Scientist: The target is an anti-sigma factor antagonist from an unclassified Streptomyces: MSRSTVDGVDVVSPRGEIDHDTGRLFRAALEATDGWGGGRMVVDLSEVTFMDSTGVNVLVTAHHAALAGGGRLRLAVPRGPVLRVLELVGLDGVIAICPTVEEALAD

The starting nanobody, numbered sequentially along its chain, is: QVQLQESGGGLVQAGGSLRLSCVASGRTSILIEHVWFRQAPGKERKFVAAIFGRITAYAESVKGRFTISRDNAKNTVHLQMNSLKPEDTAVYYCHSATRGGAEEYWGKGTQVTVSS

Co-folded model of the target and the binder:
């Protein structure tokens, strides 16, 4: 799990599995950014190998926390298994998914 | 165009329950997501709960105590609030959105006050 800021956009880069065992760490990492409270955030999913309903719930919560403050959250580079989960639950209609981190960072 | 109207707020003692309702009217068929937010005096607006498709999601502070649900026949979204705490005191806003957030709609809010 890494975090950085690029031109005022918080970038959170989880790695490996996001599930019931790791969900609290993932949530805490997102909550530690200014993006949670209304800033701009990118979640880079390129190194995430698995996501279950816990991960989906964290993403939905983070997305709406950002919106509540007038900000935004975008997802970048979900891998095939993770992308399929996002599409199955319909989250691709709720949160923007970008093919690159560069695109997710753009205004 | 869509209009959202909240109801069900009021004054309640800690430990009590309230049920909020949000009735949507107009072109409601284009709405895919419904959300409750709240704003306490002097504080930033906060996410409470969301429903879209078969998915519900909750802020950690309300998980296990609040339940969001939808009655499509009445174009109504509910927030059942149990085990209320003084920290839940806020104006609660209903929010709905079309796909991708292309259009967003807000209600006027309903006051919930939880006394100790």
């Amino acid at each position: 799990m890494s975090r950085s800021t690029v031109d005022g956009v918080d970038v959170v880069s989880p790695r490996g599995e996001i599930d019931h065992d790791t969900g609290r760490l993932f949530r805490a990492a997102l909550e530690a950014t200014d993006g949670w409270g209304g800033g701009r955030m990118v979640v880079d999913l390129s190194e995430v190998t698995f996501m279950d309903s816990t991960g989906v719930n964290v993403l939905v919560t983070a997305h709406h926390a950002a919106l509540a403050g007038g900000g935004r959250l975008r997802l970048a580079v979900p891998r095939g298994p993770v992308l399929r989960v996002l599409e199955l639950v319909g989250l691709d209609g709720v949160i923007a998914i970008c093919p690159t981190v560069e695109e997710a960072l753009a205004d | 165009q869509v209009q959202l109207q909240e109801s069900g707020g009021g004054l309640v003692q800690a430990g009590g329950s309230l049920r909020l309702s949000c009735v949507a009217s107009g072109r409601t068929s284009i709405l895919i997501e419904h959300v409750w937010f709240r704003q306490a005096p002097g504080k930033e607006r906060k996410f409470v709960a969301a429903i879209f498709g078969r998915i519900t999601a909750y802020a950690e502070s309300v998980k296990g105590r609040f339940t969001i649900s939808r009655d499509n026949a009445k174009n109504t979204v509910h927030l059942q609030m149990n085990s209320l705490k003084p920290e839940d005191t806020a104006v609660y806003y209903c929010h709905s959105a079309t796909r991708g957030g292309a259009e967003e709609y807000w209600g006027k809010g309903t006051q919930v006050t939880v006394s100790s």

Colleague: All the structures and binding effects here come from computation rather than measurement.

Scientist: What happens with leucine in place of the binder's Phe52 and lysine in place of Arg99?

Colleague: A large predicted loss. In CDR2, Phe52 covers the target's Val60, Gly90, Leu91 and Val94, while leucine reaches only Leu91 and Val94. In CDR3, lysine stays against target Gly93 but lacks arginine's salt bridge to Asp92. Either mutation could be responsible.

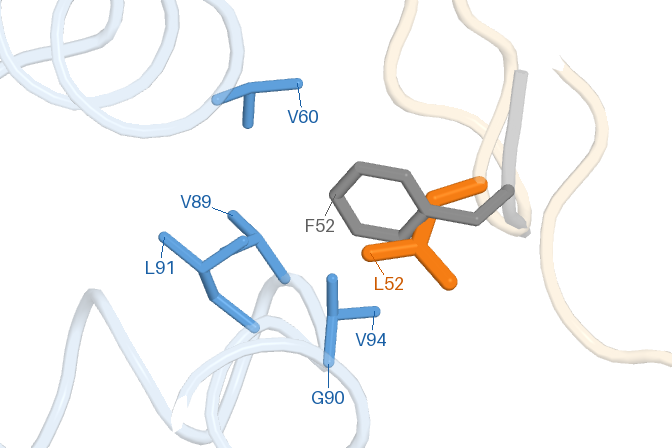
Leucine (orange) in place of Phe52 (gray), with target Val60, Gly90, Leu91 and Val94 in blue. In every panel, a dashed line is a polar contact in that particular model; the description keeps to bonds found in a majority of the models.

Scientist: How about threonine in place of Glu33, in CDR1?

Colleague: It comes out ahead in the prediction and becomes the parent. Threonine still rests against target Val94 but gives up glutamate's hydrogen bond to His64, so the contacts don't explain the gain.

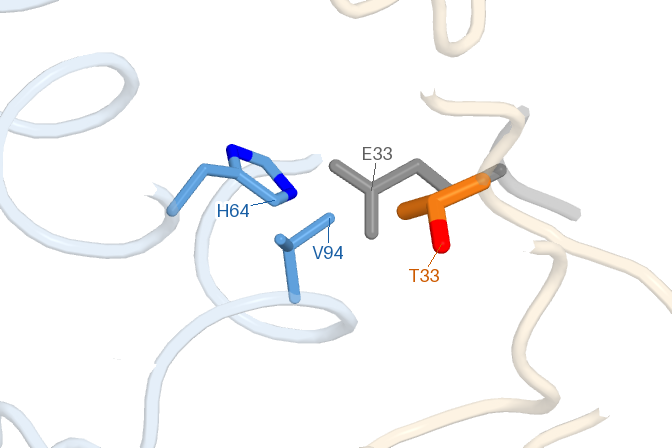
Threonine in place of Glu33, with target His64 and Val94.

Scientist: And leucine in place of Ile55, with arginine in place of Tyr58, both in CDR2?

Colleague: That candidate falls far behind in the prediction. Leucine meets target Val89 as isoleucine does, and arginine, like tyrosine, only grazes Thr61. Altered shape or added charge may matter, but the contacts show no clear cause.

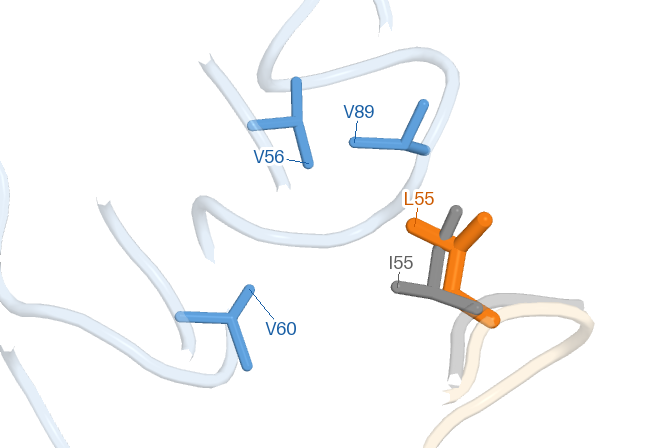
Leucine in place of Ile55, with target Val56, Val60 and Val89.

Scientist: What does phenylalanine in place of Glu104 do in CDR3?

Colleague: It brings a large predicted loss. Glutamate only brushes target Leu67, yet with phenylalanine the binder cannot be placed reliably. A nearby leucine, it seems, doesn't guarantee that a hydrophobic ring will fit.

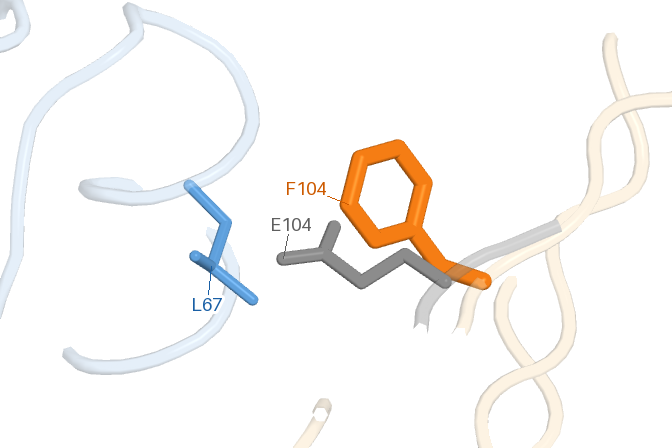
Phenylalanine in place of Glu104, with target Leu67.

Scientist: Back in CDR1, what about serine in place of Val35?

Colleague: The predicted loss is large. Valine lies against target His64, which the smaller, polar serine hardly reaches, and the binder's Thr33 loses contact with target Val94. Valine's nonpolar bulk probably helps seat this parent.

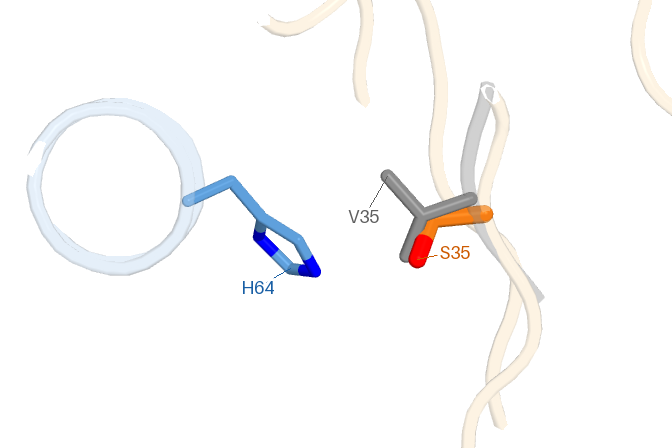
Serine in place of Val35, with target His64.

Scientist: And leucine in place of Val35?

Colleague: Also far behind in the prediction. Valine's contact with target His64 gives way to an uncertain binding arrangement. Since both a smaller and a larger side chain fare badly, I infer a tight space suited to valine.

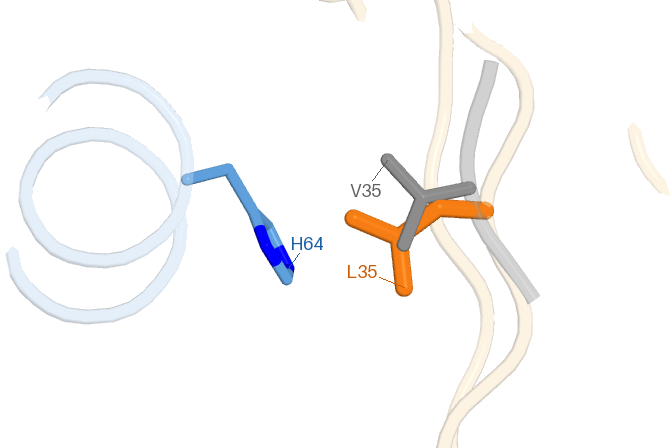
Leucine in place of Val35, with target His64.

Scientist: Suppose CDR2 has glycine in place of Ala57 and asparagine in place of Tyr58?

Colleague: That gives a large predicted loss. In the parent, alanine sits against target Val60 and tyrosine skims Thr61, while this candidate has no dependable placement. Trimming both side chains may loosen CDR2, though their effects can't be separated.

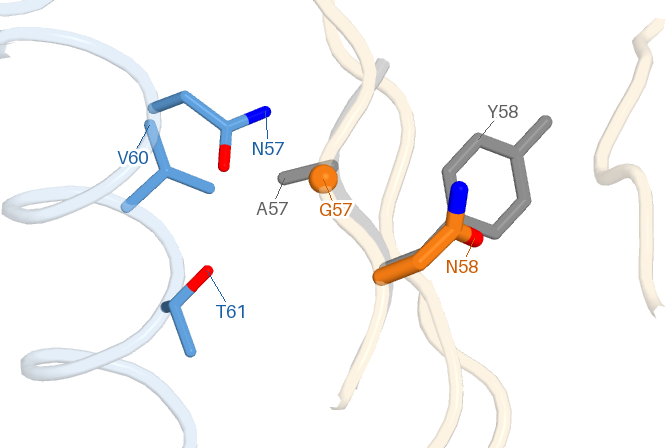
Glycine in place of Ala57 and asparagine in place of Tyr58, with target Asn57, Val60 and Thr61.

Scientist: What about glycine in place of Ile32, in CDR1?

Colleague: The prediction puts it far behind. Isoleucine makes only glancing contact with target Val94, but with glycine the binder's position becomes uncertain. The side chain may support the loop's shape, which flexible glycine would do poorly.

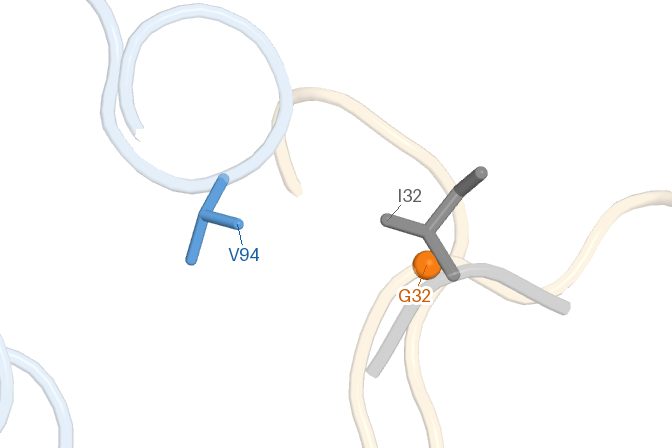
Glycine in place of Ile32, with target Val94.

Scientist: And valine in place of Ile32?

Colleague: A predicted loss, though smaller than with glycine. The faint contact shifts from target Val94 to Gly93. Valine keeps the branching but is a carbon shorter, so it may preserve only part of isoleucine's support.

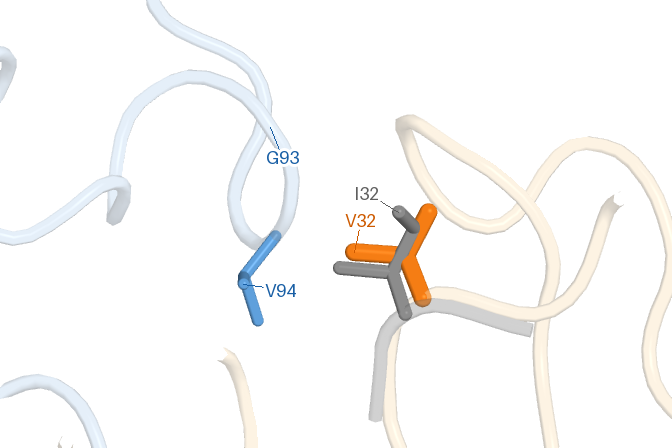
Valine in place of Ile32, with target Gly93 and Val94.

Scientist: How does the binder fare with aspartate in place of Ala57?

Colleague: It comes out behind in the prediction. Aspartate trades alanine's contact with target Val60 for packing and a hydrogen bond at His64. Meanwhile binder Val35 and Phe37 leave target His64, and binder Phe47 leaves target Thr61. The new bond apparently doesn't repay that disruption.

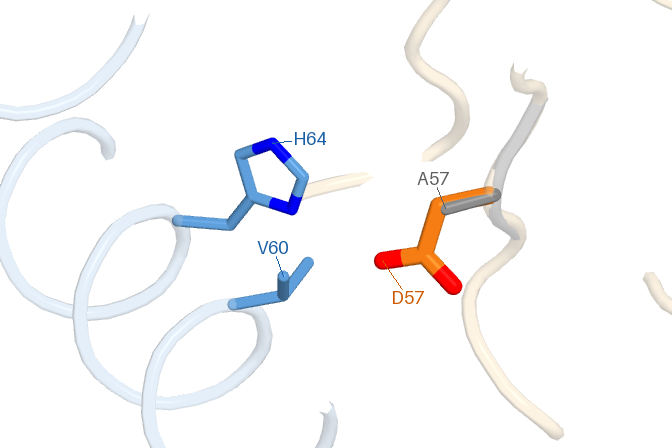
Aspartate in place of Ala57, with target Val60 and His64 and the old binder overlaid on the new pose.

Scientist: In CDR3, what about arginine in place of Ala102 and glutamine in place of Glu104?

Colleague: Together they give a predicted loss. Position 102 has no lasting contact either way, and glutamine grazes target Leu67 as glutamate does. Binder Glu60 loses contact with target Arg27, but nothing at the mutated sites explains the result.

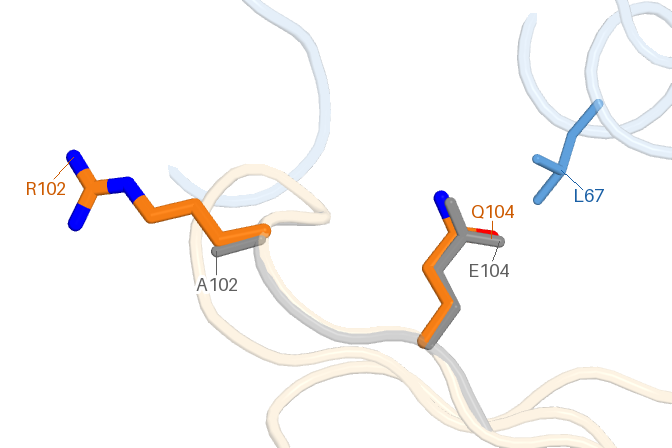
Glutamine in place of Glu104 and arginine in place of Ala102, with target Leu67.

Scientist: What if CDR2 has threonine in place of Ile55 and isoleucine in place of Thr56?

Colleague: It lands behind in the prediction. Position 55 swaps packing against target Val89 for a hydrogen bond to its backbone, while position 56 still skims target Asn57. Contacts form elsewhere with target Gly90 and Leu67, but binder Thr33 leaves target Val94, and binder Arg45 loses its bond to target Ala68's backbone. The exchange seems unfavorable overall.

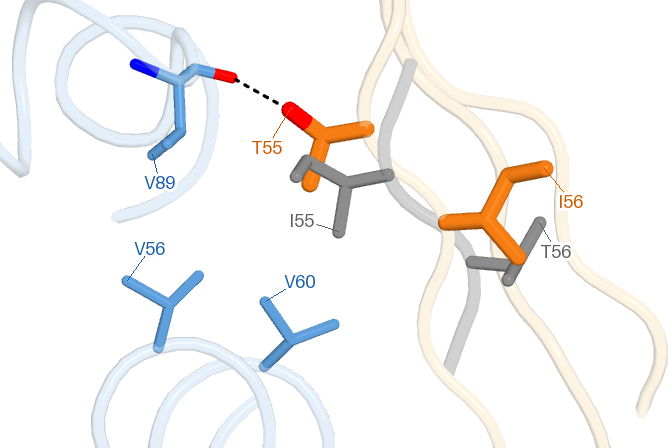
Threonine in place of Ile55 and isoleucine in place of Thr56, with target Val56, Val60 and Val89.

Scientist: And serine in place of the binder's Arg99?

Colleague: A large predicted loss. Arginine lies along target Gly93, which serine scarcely reaches, and binder Glu60 parts from target Arg27. This parent shows no salt bridge from Arg99, so arginine's reach probably matters beyond its charge.

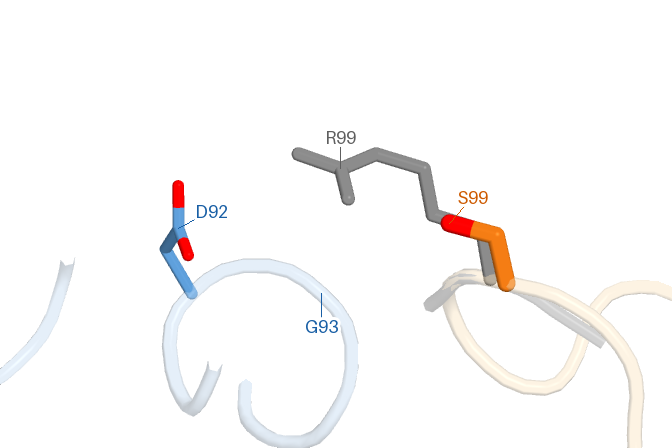
Serine in place of Arg99, with target Asp92 and Gly93.

Scientist: What does tryptophan in place of the binder's Phe52 do?

Colleague: It yields a predicted gain and joins Thr33 in the new parent. Tryptophan keeps target Val60, Leu91 and Val94, adds Gly90 and hydrogen-bonds to Val89's backbone. Its broader ring carries an NH donor, which plausibly suits a hydrophobic patch edged by exposed backbone. That apparently outweighs the contacts lost by binder Phe37, Phe47 and Ala57.

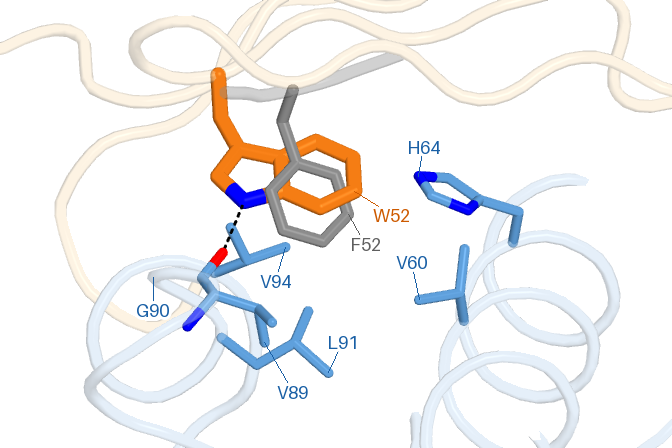
Tryptophan in place of Phe52, with target Val60, Val89, Gly90, Leu91 and Val94.

Scientist: How about asparagine in place of Arg99 and tryptophan in place of Gly100, in CDR3?

Colleague: That pair is far behind in the prediction. Tryptophan keeps glycine's backbone bond to target Gly93, bonds to Asp92's backbone and spreads over Gly93 through Ala96. However, asparagine loses the Asp92 salt bridge and only brushes Gly93, while binder Phe37, Arg45 and Ala50 lose interactions with target Leu67, Ala68 and His64, respectively. New contacts here and elsewhere don't seem to compensate.

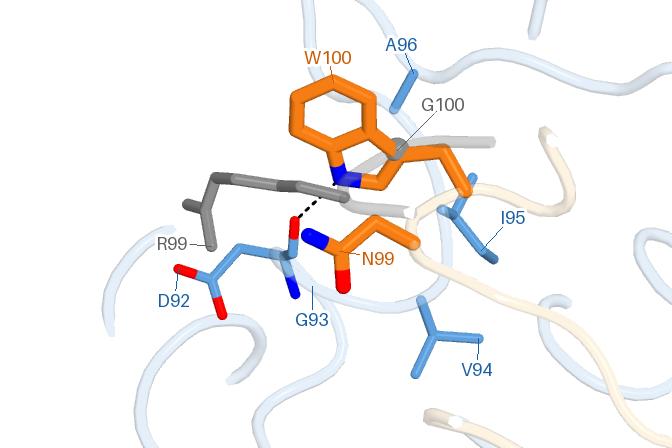
Tryptophan in place of Gly100 and asparagine in place of Arg99, with target Asp92 through Ala96.

Scientist: What about asparagine in place of the binder's Ile32, with threonine in place of Ile55?

Colleague: The result is a predicted loss. Asparagine turns a faint touch on target Gly93 into a hydrogen bond to its backbone, and threonine again exchanges packing for a bond to Val89's backbone. Polar groups must shed water to form such bonds, which may cancel the benefit, but neither mutation is isolated.

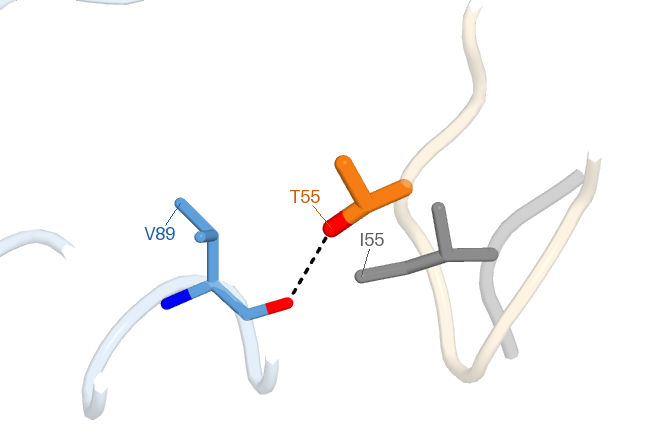
Threonine in place of Ile55, with target Val89.

Scientist: And isoleucine in place of both Gly100 and Gly101, in CDR3?

Colleague: The candidate ends up far behind in the prediction. Position 100 keeps its backbone bond and adds packing on target Gly93 and Ala96, while position 101 goes from grazing Val94 to meeting His63 and Leu67. Binder Phe37, Arg45 and Ala50 lose the same interactions as in the candidate with Trp100, suggesting that bulk here shifts how the binder sits.

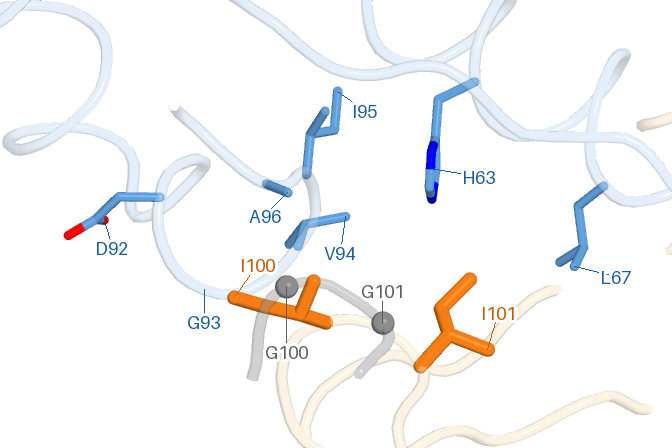
Isoleucine in place of Gly100 and Gly101, with target His63, Leu67, Gly93, Val94 and Ala96.

Scientist: What happens with leucine in place of the binder's His95?

Colleague: There is a large predicted loss. Histidine's light touch on target Leu67 disappears. Although binder Phe37 and Ala57 gain contacts, Thr33, Arg45 and Ala50 lose interactions with target Val94, Ala68 and His64, respectively. Histidine may help organize the binding face.

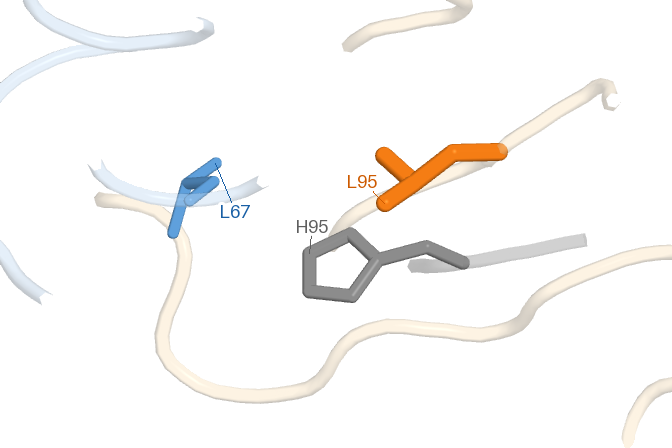
Leucine in place of His95, with target Leu67.

Scientist: And glutamate in place of the binder's Thr33, with serine in place of Ala97?

Colleague: This comes out ahead in the prediction, and both mutations are kept. Glutamate retains target Val94 and adds hydrogen bonds to His63 and His64. Binder Ile32 settles against target Gly93, while binder Val35 leaves target His64. Neither residue at 97 makes steady contact. Threonine is favored at 33 in the starting design, so glutamate's value may depend on Trp52 or Ser97, and neither mutation earns the credit alone.

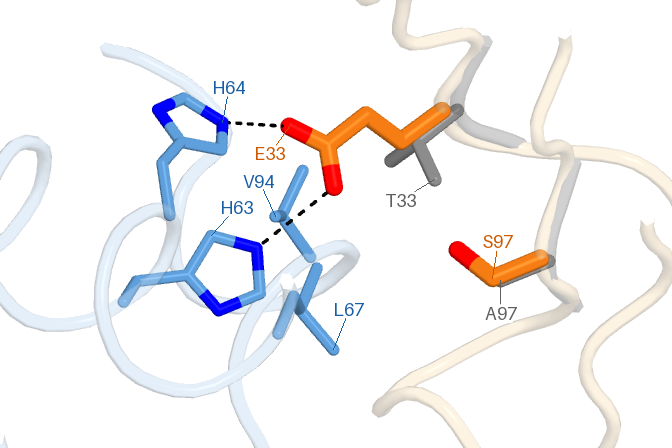
Glutamate in place of Thr33 and serine in place of Ala97, with target His63, His64, Leu67 and Val94.

Scientist: Which design is best overall?

Colleague: That last candidate, a large predicted gain over the start, with a confidently modelled interface. It has tryptophan in place of Phe52 and serine in place of Ala97, with Glu33 restored: QVQLQESGGGLVQAGGSLRLSCVASGRTSILIEHVWFRQAPGKERKFVAAIWGRITAYAESVKGRFTISRDNAKNTVHLQMNSLKPEDTAVYYCHSSTRGGAEEYWGKGTQVTVSS

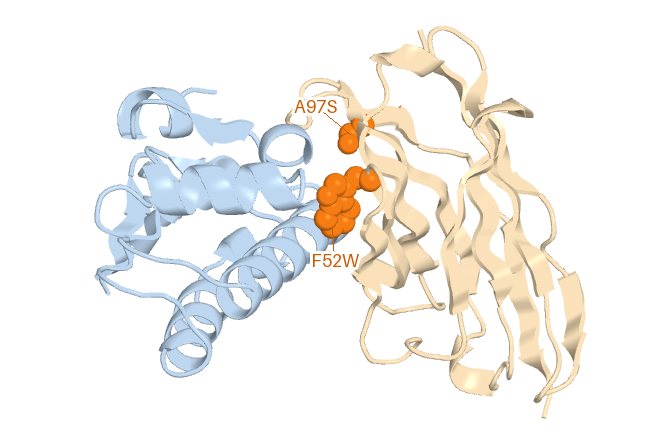
The final complex, with the target pale blue, the binder pale orange and side chains that differ from the start as orange spheres.

Scientist: So what does this target want from a binder?

Colleague: The predictions favor a large aromatic with a hydrogen-bond donor at binder position 52, covering target Val60, Gly90, Leu91 and Val94, with the binder's hydrophobic Ile55 against target Val89. Around target Asp92 and Gly93, they favor the binder's long, positive Arg99, backbone-bonding Gly100 and branched Ile32.

Along the target's helix, binder Glu33 bonds to His63 and His64 in the final setting, while binder Phe37, Arg45, Phe47 and Ala50 cover target His64, Leu67 and Ala68. Binder Val35, Ala57, His95 and Glu104 look best left alone.

The predictions discourage shortening binder residues 32 or 99, putting bulk on Gly100 and Gly101, and giving up established packing merely to add a hydrogen bond.